The surface we are looking at belongs to the toxin HicA from the Parcubacteria group. It spans a helix, neighbouring strands and their loops, with arginines and lysines set among exposed hydrophobic side chains. An antibody Fv covers it. Every structure and binding outcome here comes from computation, and none has been measured.

Here is the target: MPKKLSNWVFRDVVGFLKAHGFGLHRVRGSEHFYKGVYGGEQRLVSVPFHGSKPIKPGTIKSIIVQSGIPETEWRADK

And here is the starting antibody: VH: QITLKESGPTLVKPTQTLTLTCTFSGFSLSSFNVSVSWIRQPPGKALEWLASIFSDDDKDYNPSLKSRLTVTKDTSKNQVVLTMTNMDPVDTATYYCARSVERTPAYWGQGTLVTVSS VL: DIQMTQSPSSLSTSVGDRVTITCRASQDVDFFLAWYQQKPGKAPKLLIYDADKLQSGVASRFSGSGSGTDFTFTISSLQPEDVATYFCQQSSRNSQTFGQGTKLEIK

Predicted complex (target, then binder):
């Protein structure tokens, strides 16, 4: 069964970003910065580290916006 | 084939500044998730990361040594340069440069032993 | 800084034996953990990245597992050429830190 976005943890977000060609660029404190290209534009995505618990919905929304990848693709991921 | 090689002085006196050059081939420092890192190893001790430099000239430094370290690059020569000020006998170590992918040093130079002694 | 503590500090075992080395991080590093092999006078060689992924060109007898703070490195069947020191390394934070190493010898 696909995992609902509300249950996604740090590794789920990173897995999705890497599947779309993003890679870890640098880390500042607990903020992990992923770079990639989507829609012909460079994107920089800040993914805060929270251990094994689900990432808060507001943070997930921010990550989706920063990635430029449509929310429908995030929700369709397996 | 990816190679990296460290060059510079092998003997430095206390208080002097160490300058080491990493010359690499088989890649360009152009990918956003690739960096060149400097790591040292005192004889018989753990590895210690010093600094990393990325294609966009962004830099990361070990916080405990940041005031003594400068890393720069010359992309036309495939070189990265480490400068470390105010050398002390405790800084005696083998100094390595490495190609890091997503912050993991994957390809290492052979290293150069730098001895700091009067 | 995140402290990486390895166990044991040294290990002596026989060819063909299963070898297990552990690494504990002082803080959660999730999967940002690598394992290296270093032979005397040589640079470290990357074996495992992202806790459990085998680096290209590395023998399949090497493996890693774990997440968070507790990590295990395994050699399924020790070979003579595996005599070396093994280190873990975390990269989850601004600073990167290495374990103190585990020296592996053959009886």
């Amino acid at each position: 069964m696909p995992k609902k976005l509300s249950n996604w943890v740090f590794r789920d977000v990173v897995g999705f970003l890497k599947a779309h060609g993003f890679g870890l660029h640098r880390v500042r404190g607990s903020e992990h910065f992923y770079k990639g290209v989507y829609g012909g534009e460079q994107r920089l995505v800040s993914v805060p580290f929270h251990g094994s618990k689900p990432i808060k919905p507001g943070t997930i929304k921010s990550i989706i916006v920063q990635s430029g990848i449509p929310e429908t693709e995030w929700r369709a991921d397996k | 084939q990816i190679t990296l090689k460290e060059s510079g002085p092998t003997l430095v006196k206390p208080t002097q500044t160490l300058t080491l050059t990493c010359t690499f081939s088989g890649f360009s420092l152009s990918s956003f998730n690739v960096s060149v890192s400097w790591i040292r190893q005192p004889p018989g001790k753990a590895l210690e990361w010093l600094a990393s430099i990325f294609s966009d000239d962004d830099k990361d430094y070990n916080p405990s040594l940041k005031s003594r370290l400068t890393v720069t690059k010359d992309t036309s020569k495939n070189q990265v340069v480490l400068t470390m000020t105010n050398m002390d006998p405790v800084d005696t170590a083998t100094y390595y440069c490495a190609r890091s992918v997503e912050r993991t040093p994957a390809y290492w130079g052979q290293g150069t032993l730098v001895t700091v002694s009067s | 800084d995140i402290q990486m503590t390895q166990s044991p500090s040294s290990l002596s075992t026989s060819v063909g034996d299963r070898v297990t080395i552990t690494c504990r991080a002082s803080q959660d590093v999730d999967f940002f953990l690598a394992w290296y092999q270093q032979k005397p006078g040589k640079a470290p060689k990357l074996l495992i990245y992202d806790a459990d992924k085998l680096q290209s060109g590395v023998a399949s007898r090497f493996s890693g597992s774990g997440s968070g703070t507790d990590f295990t490195f395994t050699i399924s069947s020790l070979q003579p050429e595996d005599v070396a020191t093994y280190f873990c390394q975390q990269s989850s934070r601004n600073s990167q830190t290495f374990g103190q190493g585990t020296k592996l010898e053959i009886k």

Numbering runs sequentially along each chain, without an antibody numbering scheme. Antibody residues are labelled heavy-chain or light-chain, and the rest are HicA's.

We begin with threonine in place of heavy-chain Ser31, which has no lasting contact, and tyrosine in place of light-chain Phe31, which rests on HicA's Phe10, Arg11 and Val14. This mutant ranks higher and becomes the best design so far. The tyrosine keeps only Arg11, the threonine finds no steady partner, and light-chain Asp50 loses its salt bridge to Lys18. These contacts don't explain the gain, and neither edit can take sole credit.

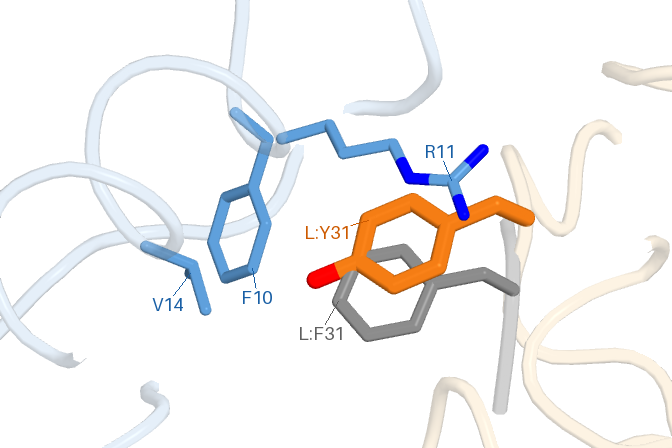
Tyrosine in place of light-chain Phe31, with the old side chain gray, the new one orange, and HicA's Phe10, Arg11 and Val14 blue. These views use one predicted model apiece and draw its polar contacts as dashes; the text follows the consensus of the predictions, so the two can differ.

Keeping both edits, we try tryptophan in place of heavy-chain Asn33, which grazes Leu24; asparagine in place of light-chain Asp52, which pairs with Arg11; and glutamine in place of light-chain Ser92, which contacts His32 and Phe49. The combination is predicted to weaken binding greatly. No reliable pose emerges, so added bulk and lost charge are only suspects.

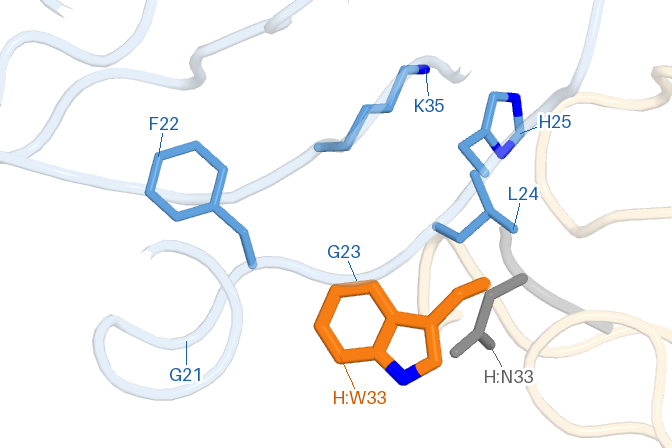
Tryptophan in place of heavy-chain Asn33, near HicA's Gly23, Leu24 and His25.

Heavy-chain Glu102, in CDR-H3, forms a salt bridge with Lys18 and hydrogen-bonds to the backbone of Leu24. With aspartate in its place, the mutant ranks lower than the best design so far. The salt bridge survives but the hydrogen bond goes, suggesting that the shorter side chain cannot reach both partners.

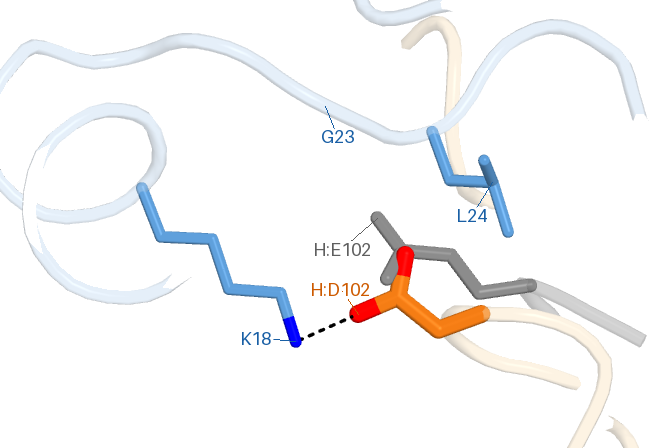
Aspartate in place of heavy-chain Glu102, beside HicA's Lys18, Gly23 and Leu24.

What about valine in place of heavy-chain Glu102, that same link to Lys18 and Leu24? It ranks far lower, and its pose is uncertain. Valine's side chain offers neither charge nor hydrogen bonding, so it probably gives up even what aspartate retains.

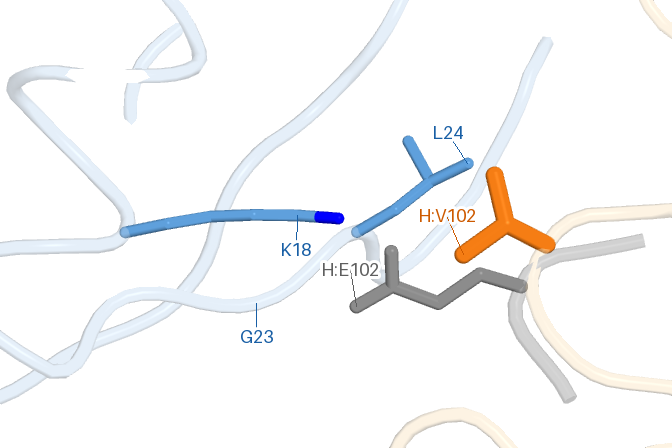
Valine in place of heavy-chain Glu102, overlaid on the earlier pose with HicA's Lys18, Gly23 and Leu24.

In CDR-H2, we put serine in place of heavy-chain Asp56, currently salt-bridged to Arg26. This is predicted to impair binding severely. Serine merely brushes His25, and heavy-chain Glu102 loses its hydrogen bond to Leu24. The acid likely helps hold the antibody in position against this basic strand.

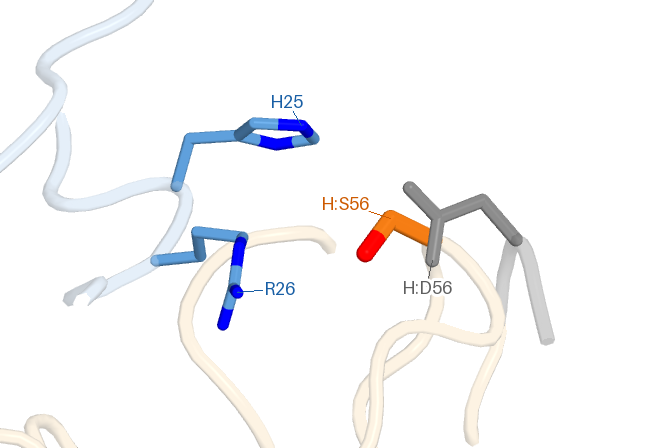
Serine in place of heavy-chain Asp56, with HicA's His25 and Arg26.

Over in CDR-L1, light-chain Asp28 lies against Gly51 and hydrogen-bonds to both the backbone and side chain of Ser52. Glutamate in its place is far inferior by the score, with no dependable pose. Since the charge is unchanged, the likely issue is length: an extra methylene could misalign those hydrogen bonds.

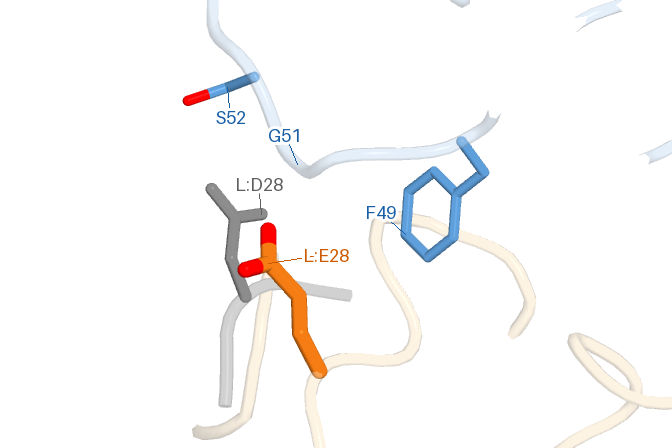
Glutamate in place of light-chain Asp28, near HicA's Phe49, Gly51 and Ser52.

The next mutant has glutamine in place of heavy-chain Phe32, which covers Gly23, Leu24, His25 and Lys35. It also has tryptophan in place of both light-chain Asp52, the partner of Arg11, and light-chain Arg93, which leans on Phe49. It is predicted to diminish binding. The glutamine only skims the area around Lys35, the first tryptophan has no stable contact, and the second keeps Phe49. Lost packing and a lost salt bridge may both contribute.

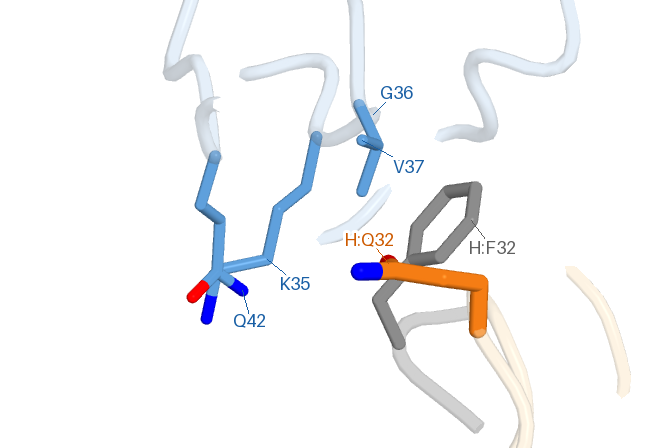
Glutamine in place of heavy-chain Phe32, with the old binder overlaid on the new pose near HicA's Lys35, Gly36, Val37 and Gln42.

Now take threonine in place of heavy-chain Phe32, on that same patch; glutamine in place of light-chain Asp30, which touches Phe49, Gly51 and Ser52; and tyrosine in place of light-chain Asn94, which meets Arg28 and Gly29. This mutant ranks much lower. Several regions change at once, and without a trustworthy pose we cannot assign the cause.

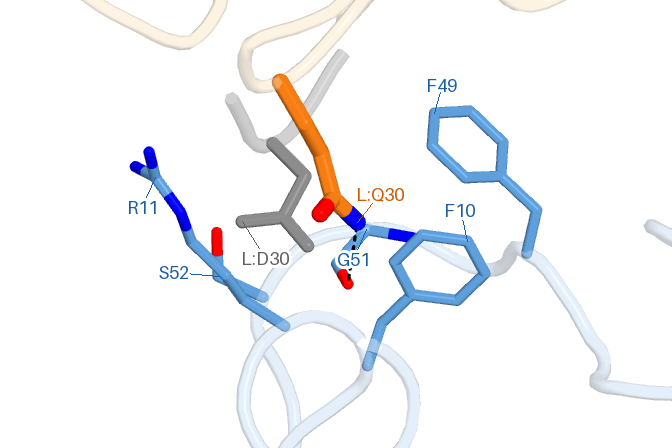
Glutamine in place of light-chain Asp30, among HicA's Phe10, Arg11, Phe49, Gly51 and Ser52.

Another mutant puts glutamate in place of heavy-chain Asp56, the partner of Arg26, and leucine in place of both heavy-chain Arg103, on Leu24 and Val27, and light-chain Tyr31, on Arg11. It is predicted to weaken binding sharply. Both leucines keep those contacts, while the glutamate switches to Lys35 and heavy-chain Asp58 loses its salt bridge to Arg28. Rearranged charge pairing may be responsible, though no edit is isolated.

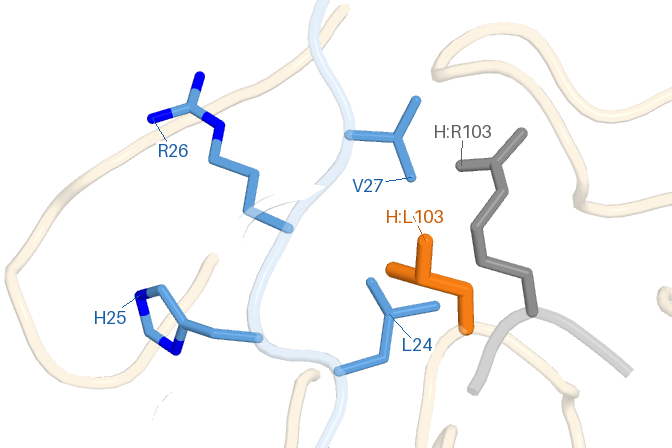
Leucine in place of heavy-chain Arg103, along HicA's Leu24, His25, Arg26 and Val27.

Next come glutamate in place of heavy-chain Phe54, which grazes His25; alanine in place of heavy-chain Glu102, the link to Lys18 and Leu24; and arginine in place of light-chain Asp30, on the Phe49 loop. The result is far inferior by the score, and its placement is unresolved. Alanine removes an apparently valuable carboxylate, and arginine may be unwelcome on so basic a surface.

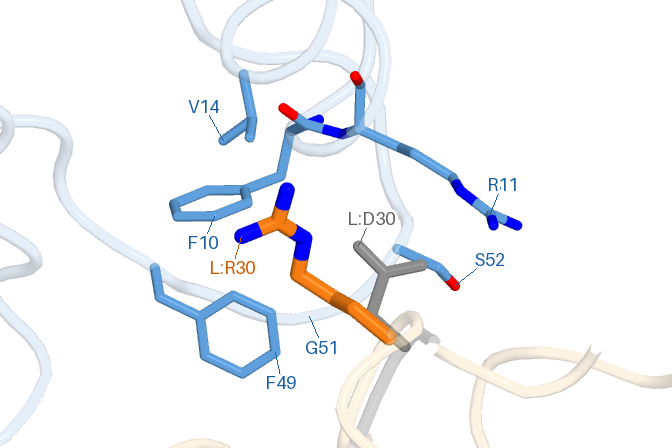
Arginine in place of light-chain Asp30, overlaid on the earlier pose near HicA's Arg11, Phe49, Gly51 and Ser52.

In CDR-L3, light-chain Ser92 sits against Phe49 and hydrogen-bonds through its own backbone to His32. Valine in its place is predicted to strengthen binding, and the edit joins the best design so far. Both contacts remain. Plausibly, a small hydrophobic side chain suits the ring of Phe49 better than a hydroxyl does, while leaving the backbone bond undisturbed.

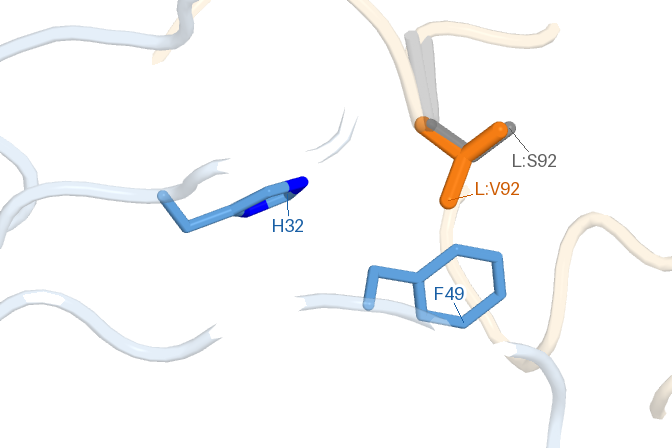
Valine in place of light-chain Ser92, beside HicA's His32 and Phe49.

From there, we put phenylalanine in place of both heavy-chain Glu102 and heavy-chain Arg103, which between them engage Lys18, Leu24 and Val27. The pair is predicted to diminish binding greatly, and no convincing pose appears. The rings cannot replace glutamate's polar bonds and may also crowd the strand.

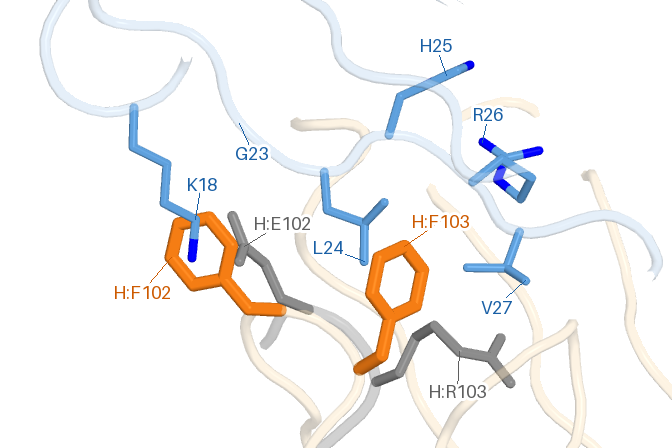
Phenylalanine in place of heavy-chain Glu102 and heavy-chain Arg103, overlaid on the earlier pose with HicA's Lys18, Leu24 and Val27.

Consider threonine in place of heavy-chain Phe32, now on Gly23, His25 and Lys35; glutamate in place of light-chain Tyr31, on Arg11; and threonine in place of light-chain Val92, by His32 and Phe49. This mutant ranks far lower. We have no reliable contacts to read, but each edit reduces hydrophobic surface at the interface, which could matter.

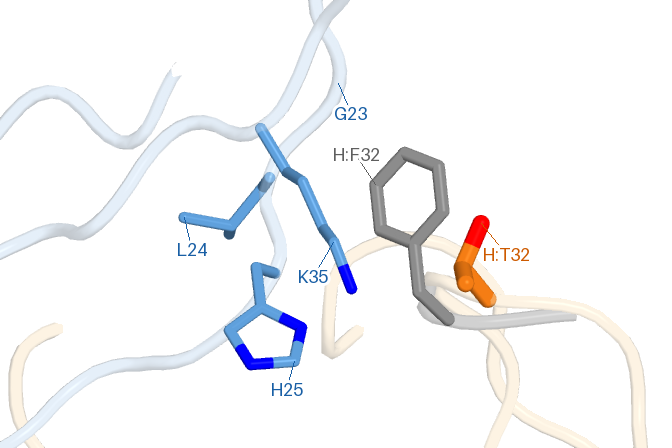
Threonine in place of heavy-chain Phe32, overlaid on the earlier pose with HicA's Gly23, Leu24, His25 and Lys35.

Then we try valine in place of heavy-chain Phe32, over those same strands, with leucine in place of light-chain Asp28, the partner of Ser52. Together they are predicted to impair binding heavily. Valine reaches only Lys35, and leucine lies against Phe49 and Gly51 without the hydrogen bonds to Ser52. The new packing apparently cannot make up for the losses.

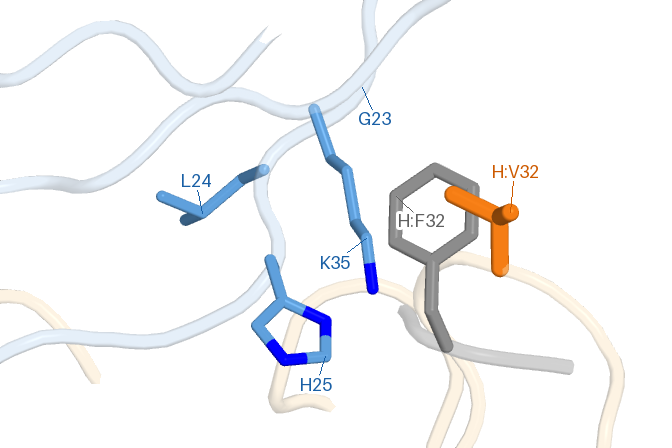
Valine in place of heavy-chain Phe32, facing HicA's Gly23, Leu24, His25 and Lys35.

Here is leucine in place of heavy-chain Arg103 again, this time alone. The arginine lies across Leu24 and Val27, and the mutant is inferior by the score. Leucine holds only Val27, and neighbouring heavy-chain Glu102 loses its hydrogen bond to Leu24. Arginine makes no salt bridge to the target here, so its value may lie in its reach.

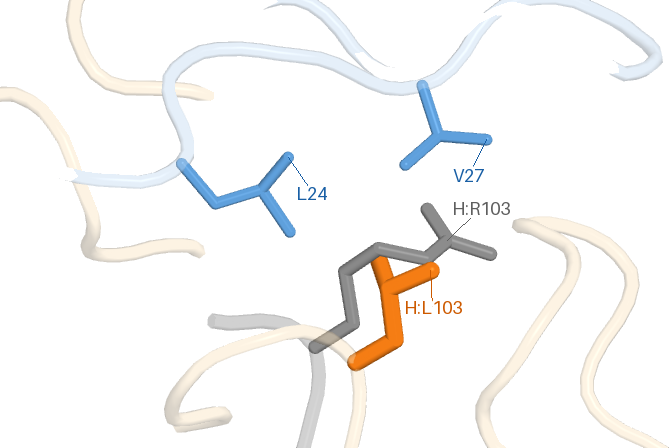
Leucine in place of heavy-chain Arg103, with HicA's Leu24 and Val27.

Now valine in place of heavy-chain Phe32, on Gly23, His25 and Lys35, comes with methionine in place of light-chain Tyr31, on Arg11. This ranks much lower. Valine again touches only Lys35. Methionine stays on Arg11, but light-chain Asp50 and light-chain Asp52 lose their bonds to that arginine. Either missing ring could contribute.

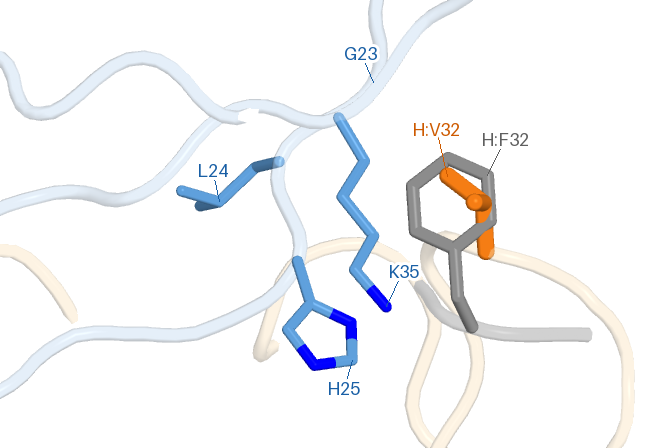
Valine in place of heavy-chain Phe32, shown with HicA's Gly23, Leu24, His25 and Lys35.

We turn to phenylalanine in place of heavy-chain Val101, which has no lasting contact; isoleucine in place of light-chain Val29, which grazes Phe49; and serine in place of light-chain Asn94, now only skimming Val27, Arg28 and Gly29. These edits are predicted to boost binding, and all are kept. Contacts at the first two positions are unchanged, while serine hydrogen-bonds to the backbone of Val27 and Gly29. Its short hydroxyl side chain may fit this loop well, though its share of the gain is unknown.

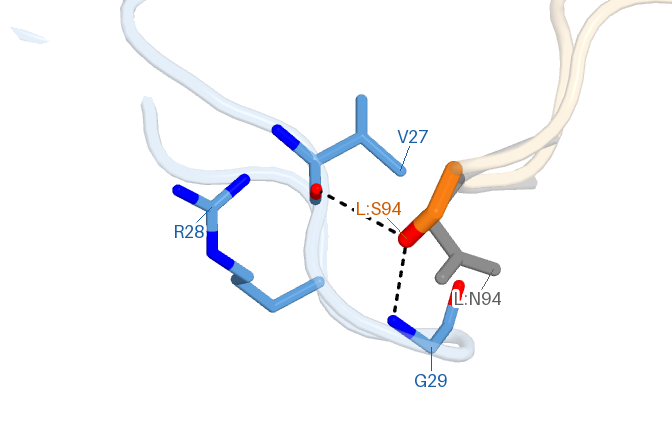
Serine in place of light-chain Asn94, beside HicA's Val27, Arg28 and Gly29.

That mutant is the best overall, ranking far higher than the start, with a confidently predicted interface. It carries heavy-chain Thr31 and Phe101, and light-chain Ile29, Tyr31, Val92 and Ser94.

Its sequence is: VH: QITLKESGPTLVKPTQTLTLTCTFSGFSLSTFNVSVSWIRQPPGKALEWLASIFSDDDKDYNPSLKSRLTVTKDTSKNQVVLTMTNMDPVDTATYYCARSFERTPAYWGQGTLVTVSS VL: DIQMTQSPSSLSTSVGDRVTITCRASQDIDYFLAWYQQKPGKAPKLLIYDADKLQSGVASRFSGSGSGTDFTFTISSLQPEDVATYFCQQSVRSSQTFGQGTKLEIK

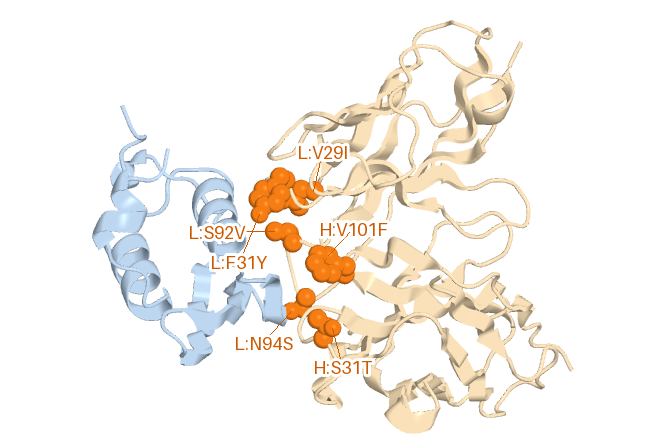
The whole final complex, with HicA pale blue, the antibody pale orange, and side chains that differ from the start as orange spheres.

So what does HicA want from a binder? The predictions favor acids facing its basic residues: heavy-chain Asp56, Asp58 and Asp60 at the target's Arg26 and Arg28, and light-chain Asp52 at Arg11. Length matters as well as charge. Heavy-chain position 102 does best with glutamate, spanning Lys18 and the Leu24 backbone, while light-chain position 28 prefers the shorter aspartate at Ser52.

For packing, they favor the long heavy-chain Arg103 across Leu24 and Val27, and the small hydrophobic light-chain Val92 against Phe49. On the less direct evidence of combined edits, they also favor rings at heavy-chain position 32, over His25 and Lys35, and light-chain position 31, on Arg11, plus a small hydrogen-bonding residue at light-chain position 94. What they advise against is removing or resizing the well-placed acids, and trading those rings for smaller or more polar side chains.